A binder for this site on a prophage protein from Providencia has to cover a helical surface where exposed hydrophobic side chains lie among glutamates and other polar groups that are costly to strip of water. The binder here is a nanobody. All structures and outcomes are computed, so any effect on binding is a prediction and not a measurement.

Target sequence: MKKHEKTTQLRLLDEAKEINEEIQSLMFPILTAVENEAESDTYFMLRAVSRLLKNQFIEFERIEGVMK

Starting nanobody: EVQLVESGGGVVQPGRSLRLSCAASGFTLSDHIMHWVRQAPGKGLEWIGNIFKDGITFYNPSLKSLVTISRDDSTNTLYLQMNSLRAEDTAIYYCARWDPRSLTALYWGKGTLVTVSS

Folding the sequences together gives this model.
Amino acid sequence: MKKHEKTTQLRLLDEAKEINEEIQSLMFPILTAVENEAESDTYFMLRAVSRLLKNQFIEFERIEGVMK
Amino acid sequence: EVQLVESGGGVVQPGRSLRLSCAASGFTLSDHIMHWVRQAPGKGLEWIGNIFKDGITFYNPSLKSLVTISRDDSTNTLYLQMNSLRAEDTAIYYCARWDPRSLTALYWGKGTLVTVSS
């Protein structure tokens, strides 16, 4: 009962983590492309988005750890 | 214990093709999103493309018709095929593993130098 629900919830969390990883992997080329061309404010906003995505991944791992 | 070793670079003539290799050890390539990047002398990093865990690839739009990324899971090796090479393709080429937990770094190889010269 509860273990089957936990296994399903962990699988759904893994799917969310994978989406986060895919978004982060696309932020790398965006930051690389704009580093030499974009206005500094635009570049810094994109770096902030990248930092938020990393923080979100860490939060997903905290949730995973609580579910054990 | 994670290592990435690029090879296959060298001096090539314009118009020719070259395939670079990235041998991975300490992890399974298909469990990670892998990237190719390059750095021309005196310039910043330029992203070439990536390959997702399921094998789907994305490419820098300016290079899309000239490059192909592939992976051989039996040898745990990542490849970059480059066609119609030009002088502006002269660069150090790196394979990289993205780390979603790190604020500072991908895991990088030491790079392999490609010089396109007539």
């Amino acid at each position: 009962m509860k273990k089957h629900e936990k296994t399903t919830q962990l699988r759904l969390l893994d799917e969310a983590k994978e989406i986060n990883e895919e978004i982060q992997s696309l932020m790398f080329p965006i930051l690389t492309a704009v580093e030499n061309e974009a206005e500094s404010d635009t570049y810094f906003m994109l770096r902030a988005v990248s930092r938020l995505l990393k923080n979100q991944f860490i939060e997903f791992e905290r949730i995973e750890g609580v579910m054990k | 214990e994670v290592q990435l070793v690029e090879s296959g670079g060298g001096v090539v003539q314009p118009g020719r093709s070259l395939r670079l290799s990235c041998a991975a050890s300490g992890f399974t390539l298909s469990d990670h999103i892998m990237h190719w990047v390059r750095q021309a002398p005196g310039k910043g990093l330029e992203w070439i493309g990536n390959i997702f865990k399921d094998g789907i690839t994305f490419y820098n739009p300016s290079l899309k018709s000239l490059v192909t990324i592939s992976r051989d899971d039996s040898t745990n090796t990542l490849y970059l095929q480059m066609n119609s090479l030009r002088a502006e393709d002269t660069a150090i080429y790196y394979c990289a593993r993205w780390d979603p937990r790190s604020l500072t770094a991908l895991y990088w190889g030491k790079g392999t130098l490609v010089t396109v010269s007539s």

Residues are numbered sequentially along each chain, not by an antibody scheme. Every mutation is in the nanobody, and each trial is built on and compared with the parent, the best design so far.

Trial 1 makes p.Trp98Tyr in CDR3, where the indole rests against target Gln24 and Phe28. The variant ranks level with the parent and is not kept. Tyrosine hydrogen-bonds to target Gln24 and touches Ser25 but misses Phe28, so a polar gain may offset a hydrophobic loss.

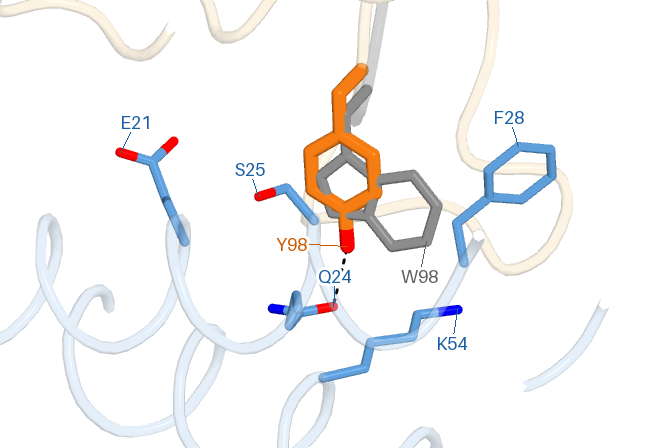
Mutation p.Trp98Tyr near target Gln24, Ser25 and Phe28, with the old side chain gray, the new one orange and target residues blue. Each close-up shows one of several predicted models, with close polar atoms joined by dashes; the text goes by what most predictions agree on, which may be fewer bonds.

Trial 2 tests p.Thr28Ile at a CDR1 residue with no stable target contact. The modelled interface is essentially unchanged, and the parent stays. Isoleucine does not engage the target either, which probably explains the indifference.

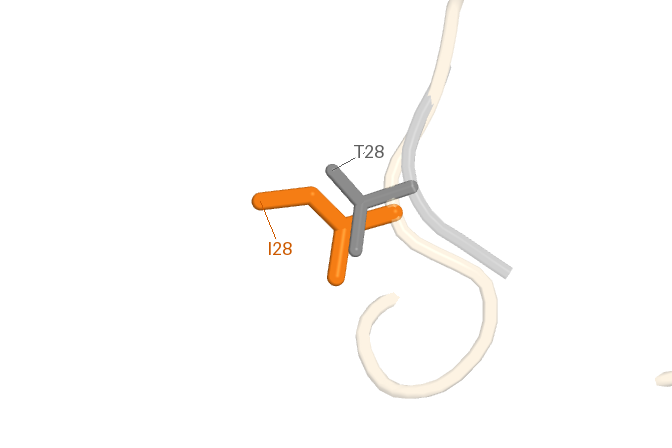
Mutation p.Thr28Ile, with no target residue near enough to draw.

In trial 3, p.Leu103Ala shortens a CDR3 side chain lying against target Lys54. The variant outperforms the parent in silico and replaces it. Alanine still touches that lysine, although binder Leu106 leaves target Phe28. A smaller residue may let the loop settle more easily, but the contacts offer no clear explanation.

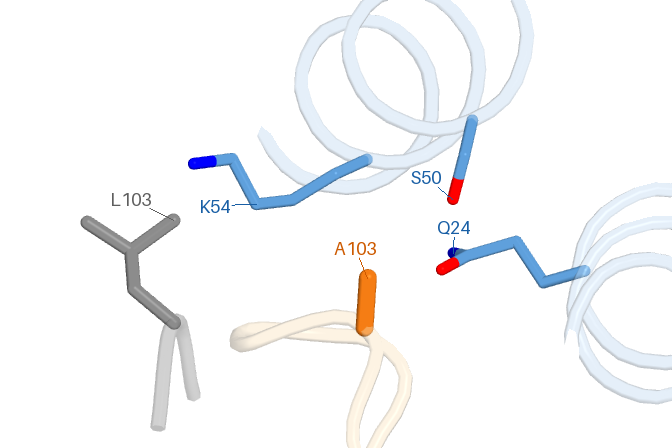
Mutation p.Leu103Ala near target Gln24, Ser50 and Lys54, with the old binder laid onto the new pose.

Trial 4 combines p.Phe58Asn + p.Trp98Phe. Binder Phe58, in CDR2, touches target Leu26, while the tryptophan covers target Gln24, Ser25 and Phe28. The modelled interface improves, and both mutations are carried forward. Asparagine stays against target Leu26, and the new phenylalanine meets target Glu21, Gln24 and Ser25. Binder Ser102 gains a backbone hydrogen bond to target Lys54 as binder Ala103 leaves it, and binder Leu106 returns to target Phe28. CDR3 may be better seated, though neither mutation can be credited alone.

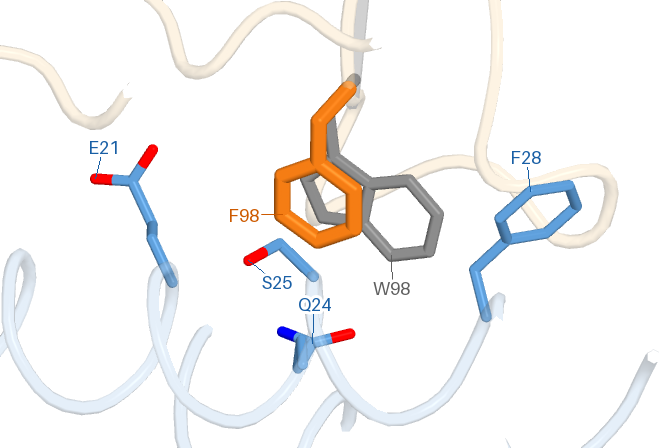
Mutation p.Trp98Phe beside target Glu21, Gln24, Ser25 and Phe28.

Trial 5, p.Lys53Asp, reverses the charge of a CDR2 residue that forms a salt bridge with target Glu21. By the model, this variant is far less likely to bind, and it is dropped. Aspartate sits near target Glu18 and Glu21, so repulsion probably replaces attraction. Contacts from binder Phe98 to target Glu21 and from binder Ser102 to target Lys54 also disappear.

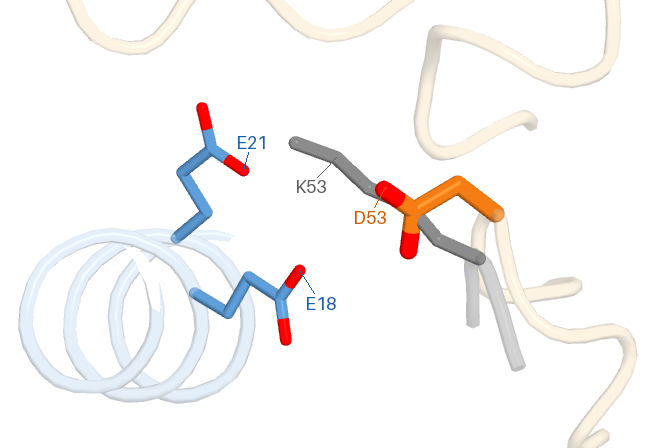
Mutation p.Lys53Asp facing target Glu18 and Glu21.

Trial 6 applies p.Lys53Ala + p.Ser102Gln to the same lysine and to the serine that makes a backbone hydrogen bond with target Lys54. The pair ranks worse and is not kept. Alanine has no lasting contact, glutamine only grazes target Lys54, and binder Leu106 loses target Phe28, although binder Ala103 regains its contact. The missing salt bridge is a plausible cause, but its effect is not isolated.

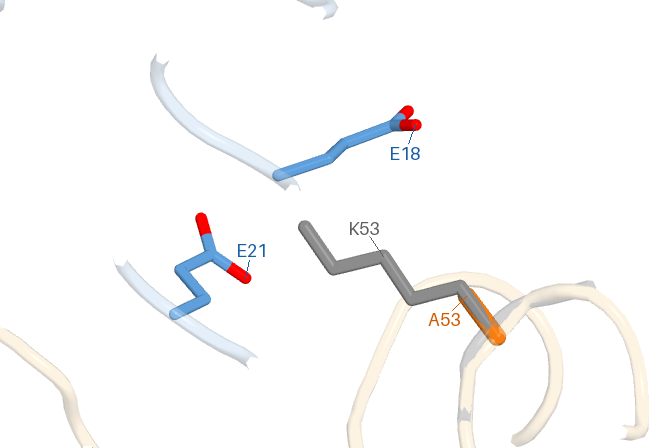
Mutation p.Lys53Ala with target Glu18 and Glu21.

In trial 7, p.Phe52Asp + p.Asn58Asp alters CDR2 residues that lie against target Glu22 and Leu26, respectively. The modelled interface deteriorates sharply, so the parent stands. Binder Asp52 approaches target Glu22, and binder Asp58 hardly reaches target Leu26. Lost packing and added negative charge probably outweigh a new hydrogen bond from binder His35 to target Ser25 and the easing of a like-charge contact at binder Asp54.

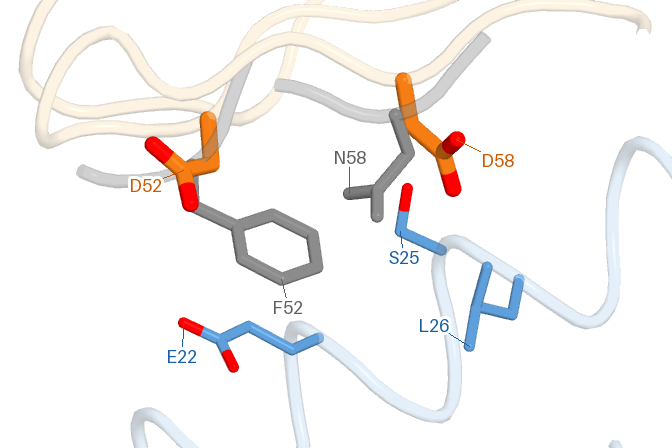
Mutations p.Phe52Asp + p.Asn58Asp near target Glu22, Ser25 and Leu26.

Trial 8 makes p.Phe52Tyr + p.Arg101Lys. The phenylalanine rests on target Glu22, and the CDR3 arginine lies along target Phe57 and Glu61, forming a salt bridge with the latter. The variant underperforms in silico and is set aside. Lysine preserves the arginine's contacts, while tyrosine keeps the packing and adds a hydrogen bond to the backbone of target Glu22. These contacts do not explain the decline.

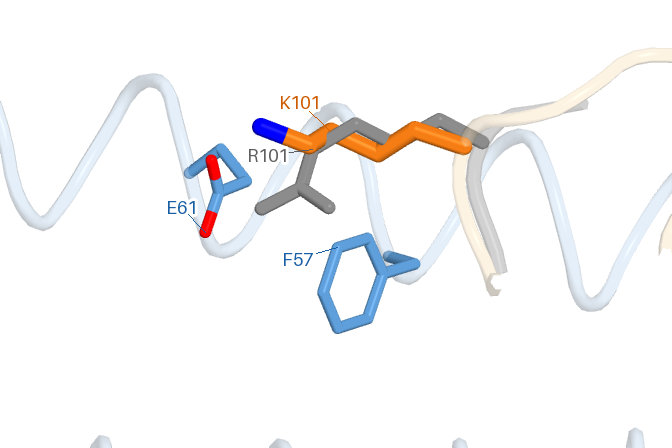
Mutation p.Arg101Lys beside target Phe57 and Glu61.

Trial 9 tests p.Phe52His + p.Pro100Ile, changing the ring on target Glu22 and a CDR3 proline that touches target Glu21 and Phe57. It ranks far worse and is dropped. The model finds no reliable pose, so new contacts cannot be assigned. Proline may help hold the loop in shape, but either mutation could be responsible.

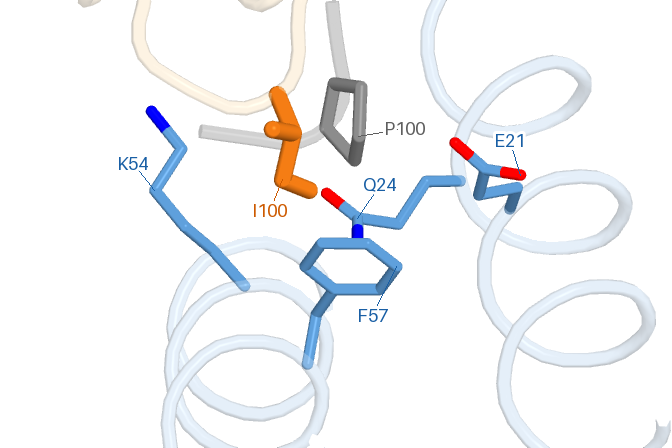
Mutation p.Pro100Ile with target Glu21, Gln24, Lys54 and Phe57.

In trial 10, p.Phe52Trp + p.Arg101Ser replaces the ring on target Glu22 and the arginine paired with target Glu61. By the model, binding is about as likely as before, and the parent stays. Tryptophan spans target Glu22 and Leu26 and hydrogen-bonds to target Ser25, which binder Phe98 leaves. Serine loses the salt bridge and only brushes target Phe57. The two effects may cancel, or both may be small.

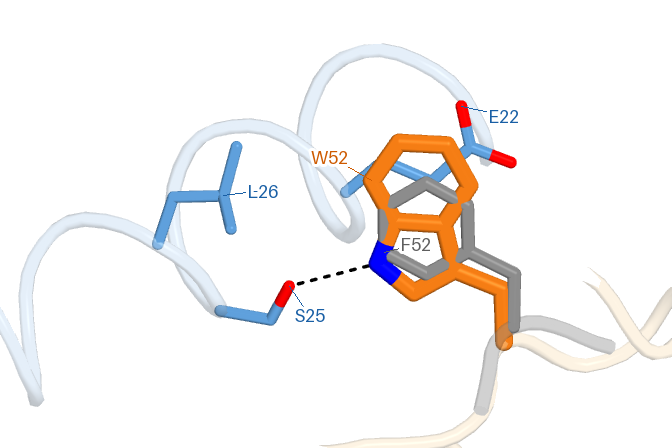
Mutation p.Phe52Trp near target Glu22, Ser25 and Leu26.

Trial 11, p.Arg101Trp, changes only the arginine on target Phe57 and Glu61. The variant matches the parent in silico and is not adopted. The indole covers target Phe57, Ile58 and Glu61, while binder Ser102 loses its backbone hydrogen bond. Broader packing seems able to stand in for this salt bridge.

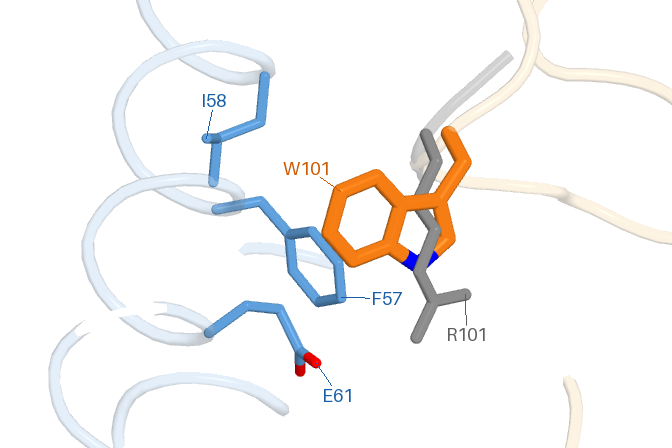
Mutation p.Arg101Trp beside target Phe57, Ile58 and Glu61.

Trial 12 introduces p.Ser102Leu at the residue with a backbone hydrogen bond to target Lys54. The ranking hardly moves, and serine is retained. Leucine merely skims that lysine, while binder Ala103 regains contact with it, suggesting that the hydrogen bond is dispensable.

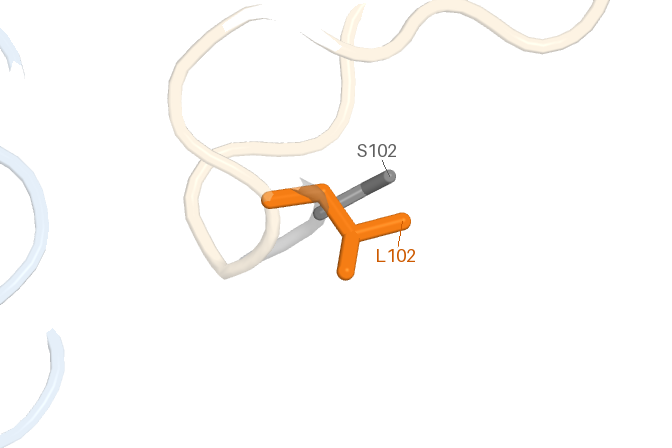
Mutation p.Ser102Leu, with no target residue close enough to show.

Trial 13 combines p.Asn50Leu + p.Phe52Asn in CDR2, where the asparagine hydrogen-bonds to target Ser25 and the ring lies on target Glu22. The modelled interface deteriorates, and the pair is dropped. Leucine takes over the contact with target Leu26 from binder Asn58, the new asparagine touches and hydrogen-bonds to target Glu22, and binder His35 bonds to target Ser25. These contacts may not repay the loss of the ring and the original hydrogen bond.

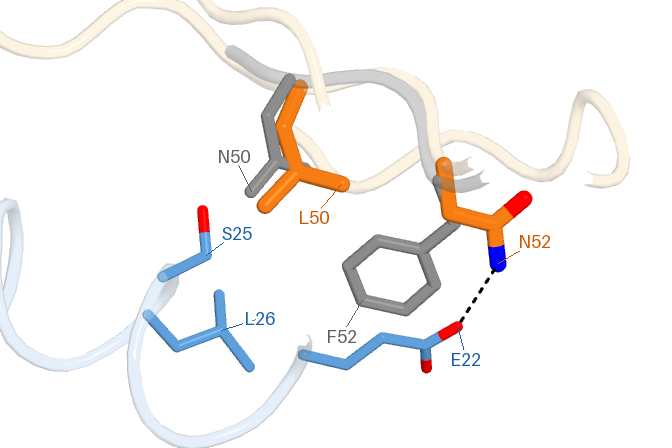
Mutations p.Asn50Leu + p.Phe52Asn near target Glu22, Ser25 and Leu26.

In trial 14, p.Phe52Arg alone replaces the ring on target Glu22. The variant underperforms by a wide margin in silico and is not kept. Arginine does form a salt bridge with that glutamate, but binder Arg101 now lies near the like charge of target Lys17, and binder Trp47 replaces binder Asn58 on target Leu26. The position appears to value a large, mostly nonpolar ring above a complementary charge.

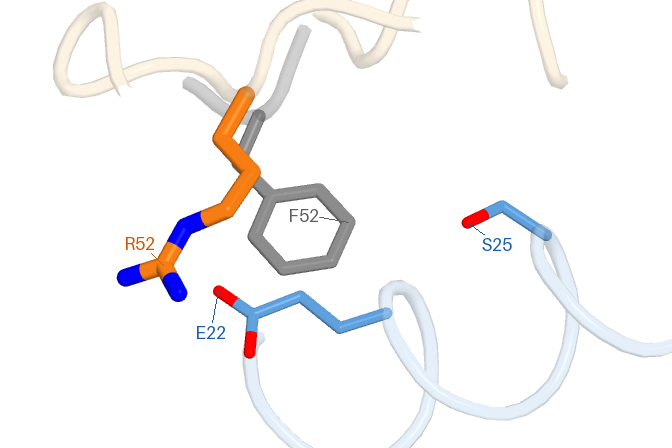
Mutation p.Phe52Arg with target Glu22 and Ser25.

Trial 15 makes p.Phe98Gln + p.Leu106Phe in CDR3. The ring touches target Glu21, Gln24 and Ser25, and the leucine touches target Phe28. The variant ranks about the same, leaving the parent in place. Glutamine hydrogen-bonds to the backbone of target Glu21 and touches Ser25, the new phenylalanine meets target Phe28, and binder Asn58 loses target Leu26. A polar contact may again balance reduced packing.

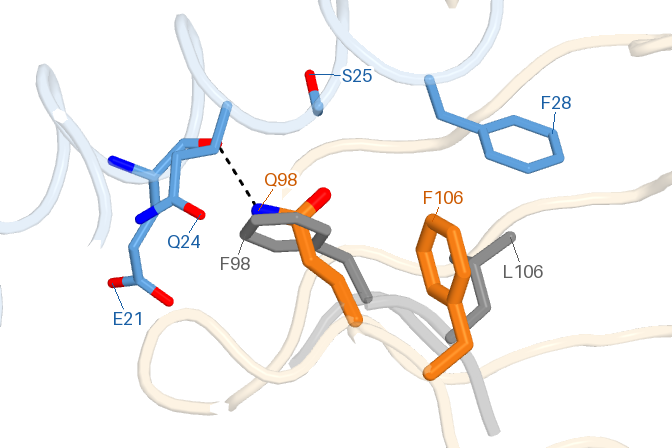
Mutations p.Phe98Gln + p.Leu106Phe near target Glu21, Gln24, Ser25 and Phe28.

Trial 16 tests p.His35Leu + p.Phe98Trp. The CDR1 histidine rests on target Ser25, and the phenylalanine on target Glu21, Gln24 and Ser25. By the model, this variant is more likely to bind, and it becomes the parent. Both new side chains reach target Phe28, and tryptophan also covers target Ser25 and hydrogen-bonds to Gln24. Binder Ser102 and Leu106 lose their contacts, while binder Ala103 returns to target Lys54. Joint burial of target Phe28 is a plausible reason, although the two mutations are not separated.

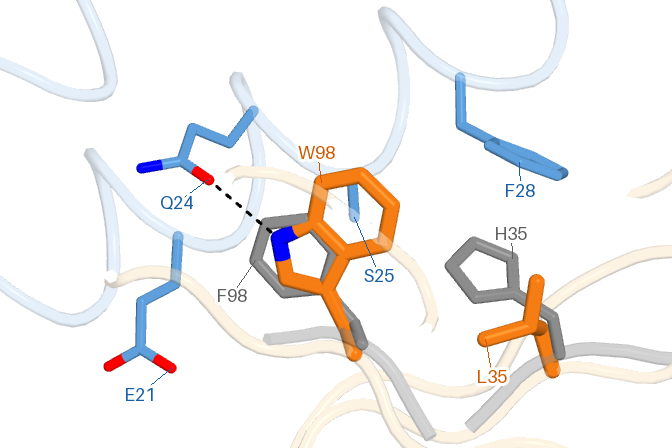
Mutations p.His35Leu + p.Phe98Trp beside target Glu21, Gln24, Ser25 and Phe28.

The trial 16 design is the best of the series. It ranks far better than the start, and its predicted interface is moderately confident. With tryptophan back at position 98, it differs from the start by p.His35Leu + p.Phe58Asn + p.Leu103Ala.

Final nanobody: EVQLVESGGGVVQPGRSLRLSCAASGFTLSDHIMLWVRQAPGKGLEWIGNIFKDGITNYNPSLKSLVTISRDDSTNTLYLQMNSLRAEDTAIYYCARWDPRSATALYWGKGTLVTVSS

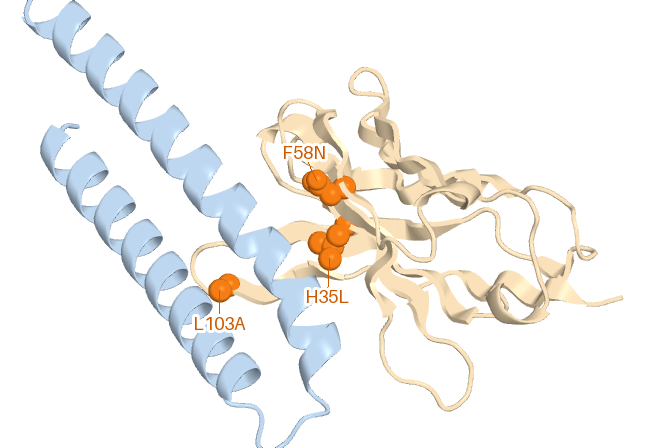
The whole final complex, with the target pale blue, the binder pale orange and side chains that differ from the start as orange spheres.

Against this target, the predictions favor hydrophobic cover for target Phe28, supplied by binder Leu35, Trp47 and Trp98, with hydrogen bonds to the neighboring target Gln24 and Ser25. Binder position 98 accepts several side chains. In CDR2 they favor a positive residue at 53 facing target Glu21, and phenylalanine, or possibly tryptophan, at 52 over target Glu22 and Leu26. In CDR3, alanine is preferred to leucine at 103 beside target Lys54, and the best design keeps Pro100 against target Phe57, whereas binder positions 101 and 102 tolerate substitution. The predictions argue against adding acidic residues opposite target Glu18, Glu21 and Glu22, and against trading the ring at binder position 52 for a polar or charged side chain, even one that makes a new hydrogen bond or salt bridge.